# Side-chain replacements in a nanobody against a bacterial DUF559 protein

The target was a bacterial protein containing a DUF559 domain, and the sequence used may represent only that domain. Its site combined exposed strands with neighbouring helices, one largely polar and another more hydrophobic.

Target sequence: MKFRRQVPMGPYIVDFVCFEQKIIIELDGGQHQEQIEKDQKRDQFFQNQGYKVLRFWDNEVFQNINGVLEVIRMSCKNKSHVSS

Starting nanobody sequence: QVQLVESGGGSVQAGGSLRLSCAASGTISSLQMVGWFRQAPGKEREGVAALIIVIDGTYYADSVKGRFTVSLDNAKNTVYLQMNSLKPEDTALYYCAASRRISMNALSPSSWKYWGQGTQVTVSA

In silico complex, binder last:
């Protein structure tokens, strides 16, 4: 699984994307609550193209990278099988 | 702006079952996690169950594993908590919660932004 960083996609630049698995990862700082409507519009744009958007607090990467990686790995599995 | 409204609480004898519902409304399309917390009088609020929506991943407190099930009906925007084999120790005010971010400490109240007002569950011996 290969993620590319800072990729332009339509009107947006995404933090990380895996094109093969159609997964976008966004890392948010503490001020993102003020951008809820922008985040919804952004997420809808990618979801309409079949992407799963995973949004983490940026400190989760530094404090619990293995847990973050496990959620990402499980997102790949669920792409072909919706819950069971 | 997310509103969460719980229902389905009540009184039941030990060994019984209840199903809690949480209707979500507002700007809910970007939610990443939903879950349930509870608080008994004089105790701290504790995580009961969490669901990471994108992966349909469920997490439970050890005290409820095998007895409680969290689920989400996307068509109805409703979060459920099925509670089976209820014990007097499950007596508490139950809160629905939601977050726009995934947290690996999902059973901690500090990981959650949006909260309902709670629904009371009382389990008698």
């Amino acid at each position: 699984m290969k993620f590319r960083r800072q990729v332009p996609m339509g009107p947006y630049i995404v933090d990380f994307v895996c094109f093969e698995q159609k997964i976008i990862i966004e890392l948010d700082g503490g001020q993102h609550q003020e951008q809820i409507e922008k985040d919804q519009k952004r997420d809808q744009f990618f979801q309409n193209q079949g992407y799963k958007v995973l949004r983490f607090w940026d400190n989760e990467v530094f404090q619990n990278i293995n847990g973050v990686l496990e959620v990402i790995r499980m997102s790949c599995k669920n792409k072909s099988h919706v819950s069971s | 702006q997310v509103q969460l409204v719980e229902s389905g609480g009540g009184s039941v004898q030990a060994g019984g079952s209840l199903r809690l519902s949480c209707a979500a409304s507002g700007t809910i399309s970007s939610l990443q996690m939903v879950g349930w917390f509870r608080q008994a009088p004089g105790k701290e609020r504790e995580g009961v169950a969490a669901l990471i929506i994108v992966i349909d991943g469920t997490y439970y407190a050890d005290s409820v594993k095998g007895r409680f099930t969290v689920s989400l009906d996307n068509a109805k925007n409703t979060v459920y908590l099925q509670m089976n084999s209820l014990k007097p120790e499950d007596t508490a005010l139950y809160y629905c919660a939601a977050s726009r971010r995934i947290s690996m400490n999902a059973l901690s109240p500090s990981s959650w932004k949006y909260w309902g007002q709670g629904t009371q569950v009382t389990v008698s011996a």

All structures and outcomes below were computed, and none was measured experimentally. Residues are numbered sequentially along each chain, not by an antibody scheme.

The binder's CDR1 lay against target I36 and Q40, CDR2 reached L54 and V71, and CDR3 ran along the strand bearing R55. Each mutant was built from and compared with the best design so far, called the template.

## S30A

Binder S30, in CDR1, only grazed target Q40 and D43. With alanine there, the predicted hold on the target was neither tighter nor looser. A30 rested against Q40, suggesting that the serine hydroxyl was dispensable.

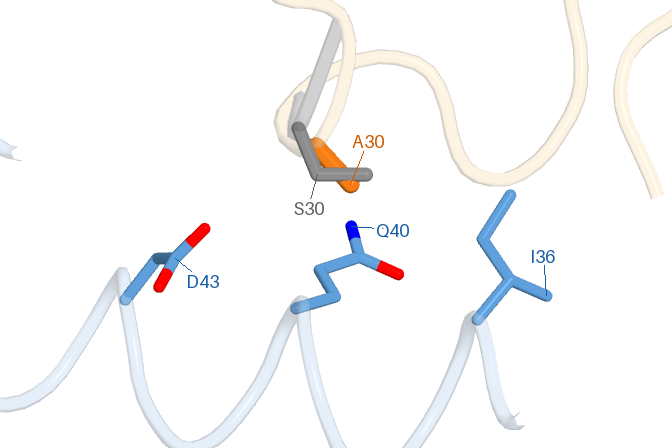
S30A near target I36, Q40 and D43, with the old side chain gray, the new one orange and target residues blue. The close-ups each come from a single predicted structure, whose polar contacts are dashed; the text follows the consensus of the predictions, so the two can differ.

## I28M and R100K

Binder I28 brushed target Q40, while R100, in CDR3, lay against I36. Modelling both replacements suggested essentially unchanged binding. M28 found no stable partner, and K100 kept the I36 contact, probably because lysine shares arginine's long aliphatic stem.

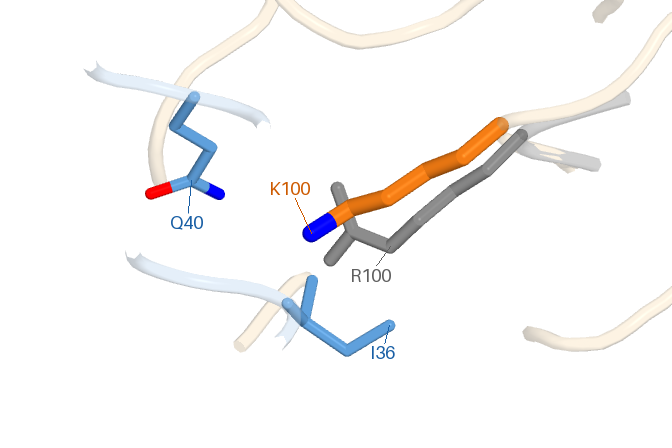
R100K beside target I36 and Q40.

## I28P and M104L

Proline replaced the marginal I28, and leucine replaced binder M104, which touched target N64, G67 and V71. Predicted binding stayed level. P28 made no lasting contact, while L104 exchanged V71 for V68 and preserved a backbone hydrogen bond to E60. Either hydrophobic side chain apparently suited this surface.

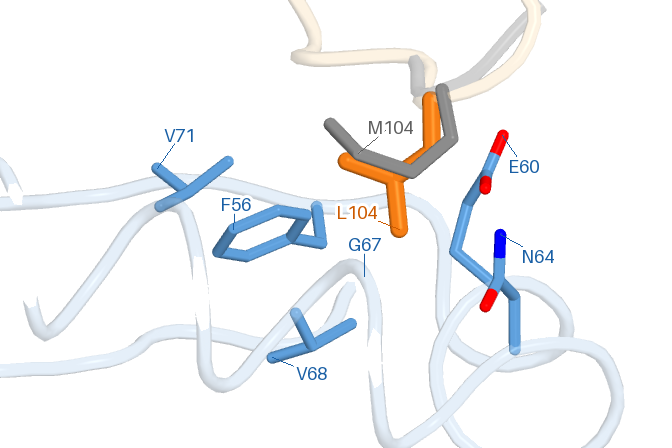
M104L among target E60, N64, G67, V68 and V71.

## S30R

Arginine replaced binder S30 at its faint contact with target Q40 and D43. This mutant was expected to bind less readily and was discarded. It could not be placed reliably on the target, so no contacts explained the loss, although arginine may have been too long for the position.

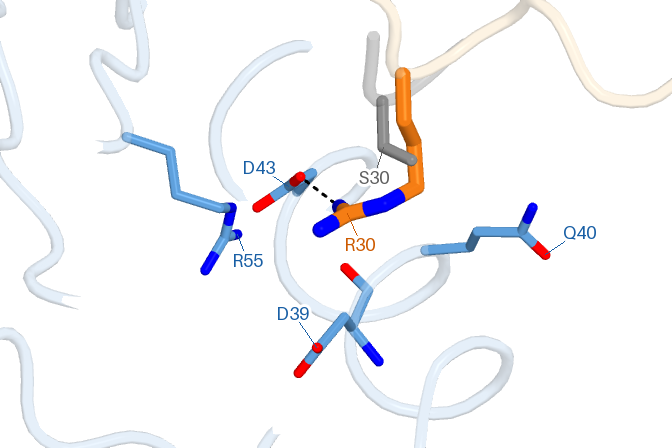
S30R near target D39, Q40, D43 and R55.

## I28L and S103T

Binder I28 lay at the fringe of target Q40, and S103 hydrogen-bonded to E60. Together, these replacements tightened the predicted hold, and the mutant became the template. L28 had no steady contact, and T103 kept the E60 bond through its hydroxyl. Elsewhere, binder S30 settled against Q40 and R100 formed a salt bridge with D39, while S29 lost its hydrogen bond to Q40. The loops may have shifted favorably, but neither replacement could be credited alone.

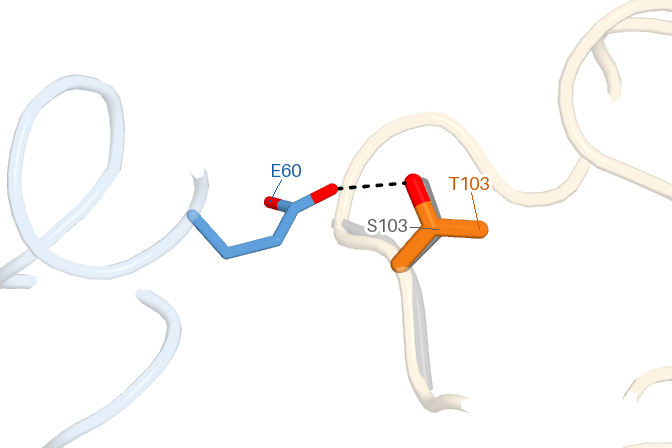
S103T beside target E60.

## Q32K

Binder Q32, in CDR1, hydrogen-bonded to the backbone of target V53 and R55 and lay against L54 and R55. The calculation for lysine suggested poorer binding, and the template was retained. K32 formed a salt bridge with D43 but gave up the strand contacts, for which one ion pair apparently did not compensate.

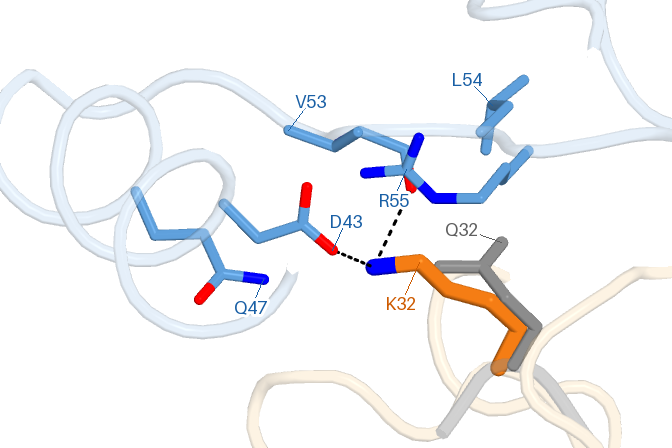
Q32K near target D43, V53, L54 and R55.

## I55T and I102L

Binder I55, in CDR2, covered target V71, M74 and S75. I102, in CDR3, pressed against L54 and F56 and shared a backbone hydrogen bond with R55. Given both replacements, predicted binding dropped sharply, and no dependable complex emerged. Threonine brought polarity to a largely hydrophobic patch and leucine moved a branch point; either could have been responsible.

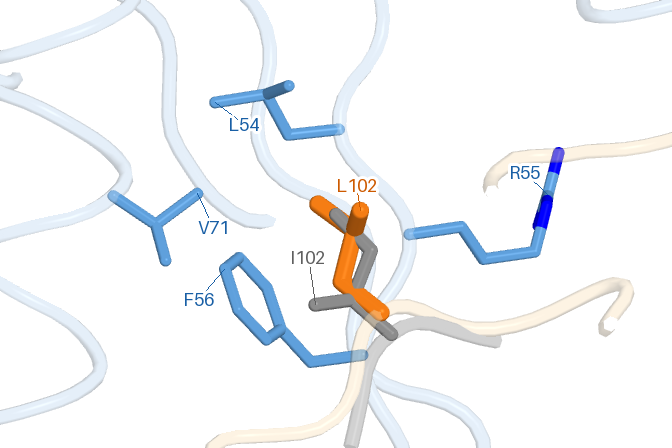
I102L near target L54, R55, F56 and V71.

## I102F

Phenylalanine alone replaced binder I102 against target L54 and F56. The binder was now expected to engage the target far less readily, and its placement was uncertain. Hydrophobicity was evidently insufficient: the larger ring may have disturbed both the packing and the backbone bond to R55.

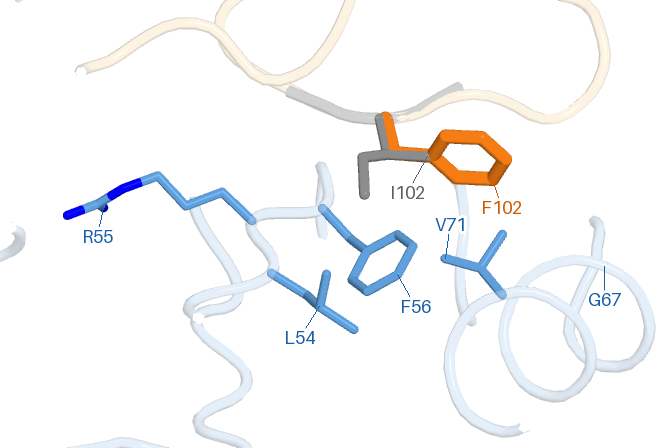
I102F near target L54, R55, F56, G67 and V71.

## R101H

Binder R101, in CDR3, formed salt bridges with target D28 and D39 and lay against F56, W57 and the like-charged R55. Histidine gave a tighter predicted hold and was carried forward. H101 hydrogen-bonded to D28 and still touched R55, F56 and W57. Being mostly neutral, it probably relieved repulsion from R55 enough to outweigh the lost salt bridges.

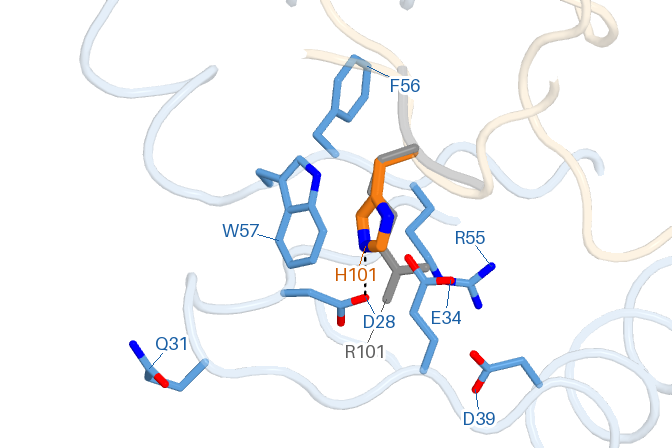
R101H among target D28, D39, R55, F56 and W57.

## S29Y and S30V

Binder S29 hydrogen-bonded to target Q44 and, through its backbone, to Q47, while S30 touched Q40. Modelling the pair suggested no real change in binding, so neither was kept. Y29 traded the Q44 bond for packing on Q44 and Q47, and V30 touched D39 and Q40. Added packing may simply have offset the lost bond.

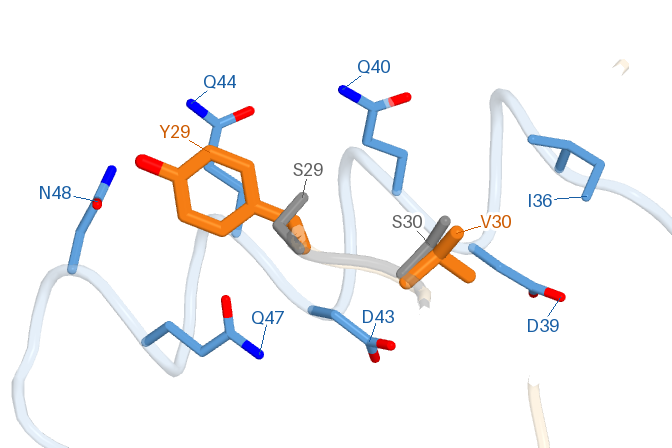
S29Y and S30V along target D39, Q40, Q44 and Q47.

## Y114F

Binder Y114, in CDR3, hydrogen-bonded to target E34 and leaned on I36. Without its hydroxyl, predicted binding held steady, leaving the template unchanged. F114 kept only the I36 contact, implying that the E34 bond contributed little.

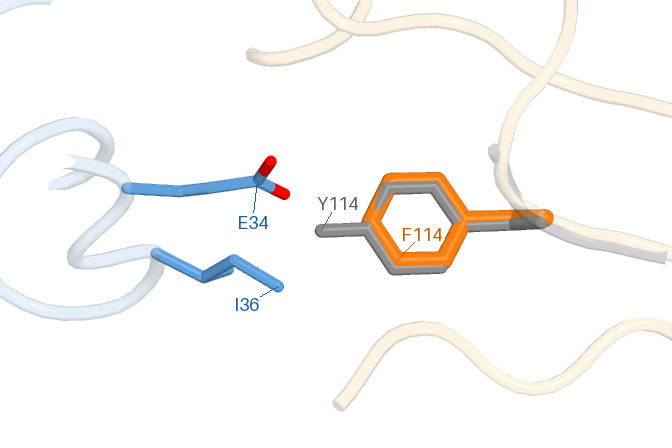
Y114F beside target E34 and I36.

## R100H and I102R

Binder R100 now touched target I36 and formed salt bridges with E34 and D39, while I102 still lay on L54 and F56. This double mutant was predicted to bind much less readily, and no trustworthy arrangement was found. A charge on the hydrophobic patch made I102R the likelier cause, although R100H was not tested separately.

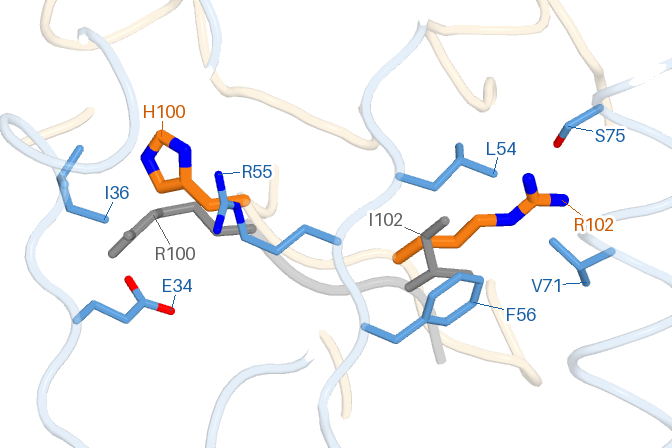
R100H and I102R near target E34, I36, L54, R55 and F56.

## R100Y

Tyrosine replaced binder R100, which contacted target E34, I36 and D39. The modelled hold tightened, and this mutant became the template. Y100 lost both salt bridges but stayed on I36, while binder T27 gained contacts with I36 and Q40, and the L28 backbone bonded to Q40. The ring may have covered I36 better and let CDR1 settle.

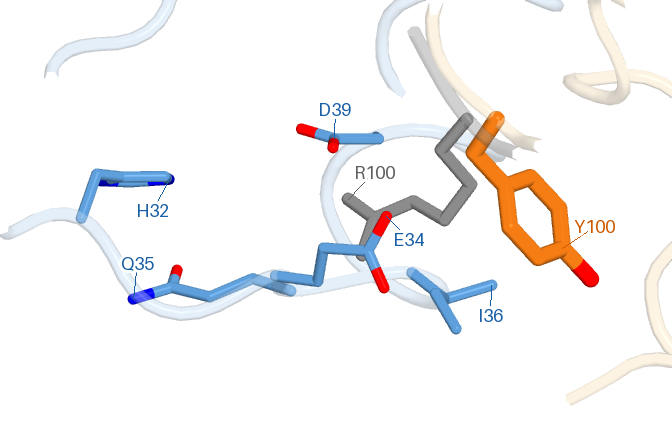
R100Y near target E34, I36 and D39.

## L28I and I55V

Binder L28 bonded to target Q40 through its backbone, and I55 covered V71, M74 and S75. The calculation suggested similar binding after both replacements, and neither was adopted. All these contacts survived, presumably because the backbone bond needed no particular side chain and valine remained branched and hydrophobic.

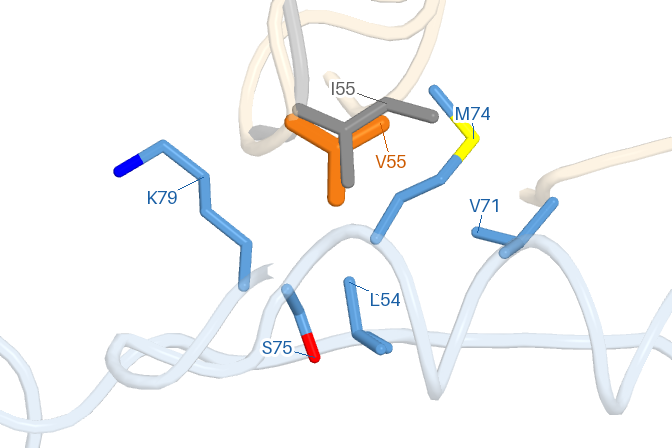
I55V against target V71, M74 and S75.

## I52L and Y100V

Binder I52, in CDR2, touched target V71, and Y100 covered I36. With both replaced, predicted binding fell, and the template stood. L52 and V100 kept those partners, but binder I55 lost V71, and CDR1 hydrogen bonds were rearranged. Poorer coverage of I36 or a displaced CDR2 could each have explained the decline.

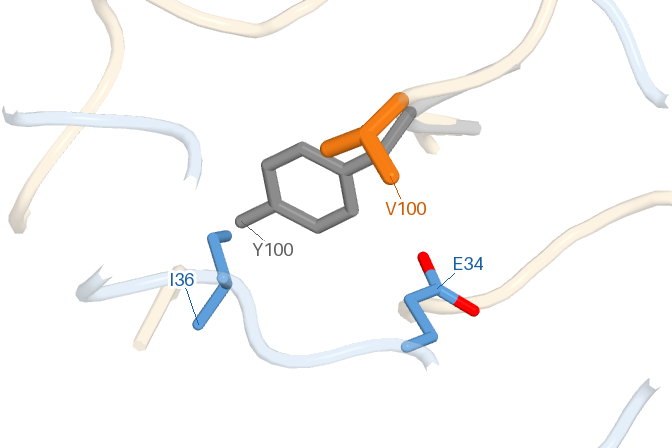
Y100V beside target E34 and I36.

## S29N and Q32K

Binder S29 hydrogen-bonded to target Q40, Q44 and Q47, and Q32 held the backbone of V53 and R55. The double mutant was expected to bind more readily and was adopted. The N29 side chain bonded to all three glutamines, as suits an amide that both donates and accepts hydrogen bonds. K32 paired with D43 and this time kept the V53 bond, although it lay near the positive R55. Q32K alone had been unfavorable in an earlier template, so the gain may have come from N29, the altered background or the combination.

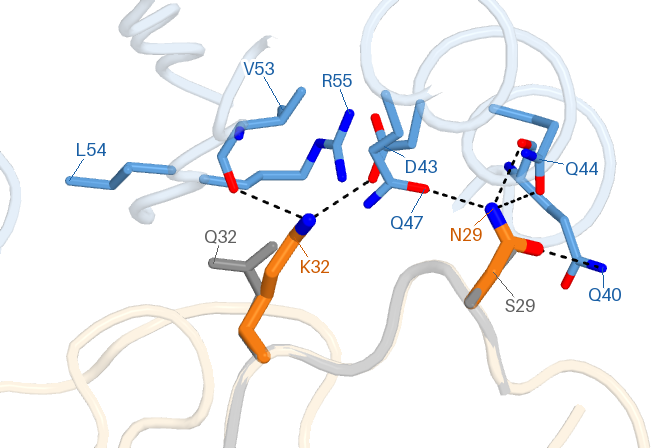
S29N and Q32K among target Q40, D43, Q44, Q47, V53 and R55.

## The resulting design and the target's preferences

This last mutant was the best overall. It carried I28L, S29N, Q32K, R100Y, R101H and S103T, had a confidently modelled interface, and was predicted to bind far better than the starting nanobody.

Final sequence: QVQLVESGGGSVQAGGSLRLSCAASGTLNSLKMVGWFRQAPGKEREGVAALIIVIDGTYYADSVKGRFTVSLDNAKNTVYLQMNSLKPEDTALYYCAASYHITMNALSPSSWKYWGQGTQVTVSA

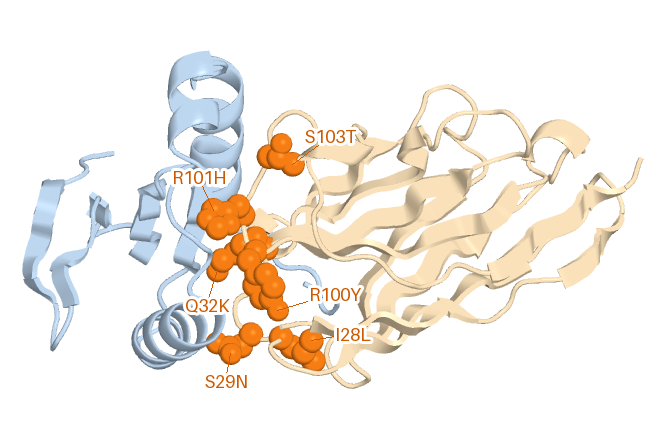
The final complex, with the target pale blue, the binder pale orange and side chains that differ from the start as orange spheres.

The predictions favored a hydrophobic centre, with binder I102 on target L54 and F56 and its backbone paired with R55. Every mutant that altered this isoleucine fared far worse, although only phenylalanine was tested alone. Around it, the models accepted isoleucine or valine at binder position 55 and methionine or leucine at 104, facing the helix bearing target V71.

At the polar margins, they favored histidine at binder position 101 near target D28 and R55, and tyrosine at 100 over I36, both in place of salt-bridging arginines. The best design also offered a hydroxyl at 103 to E60 and an amide at 29 to the glutamine-rich helix. Position 28 and the hydroxyl of Y114 appeared to matter little.

The predictions argued against arginine at binder position 30, a bulky or charged residue at 102, and lysine at 32 wherever its salt bridge cost all contact with the target strand.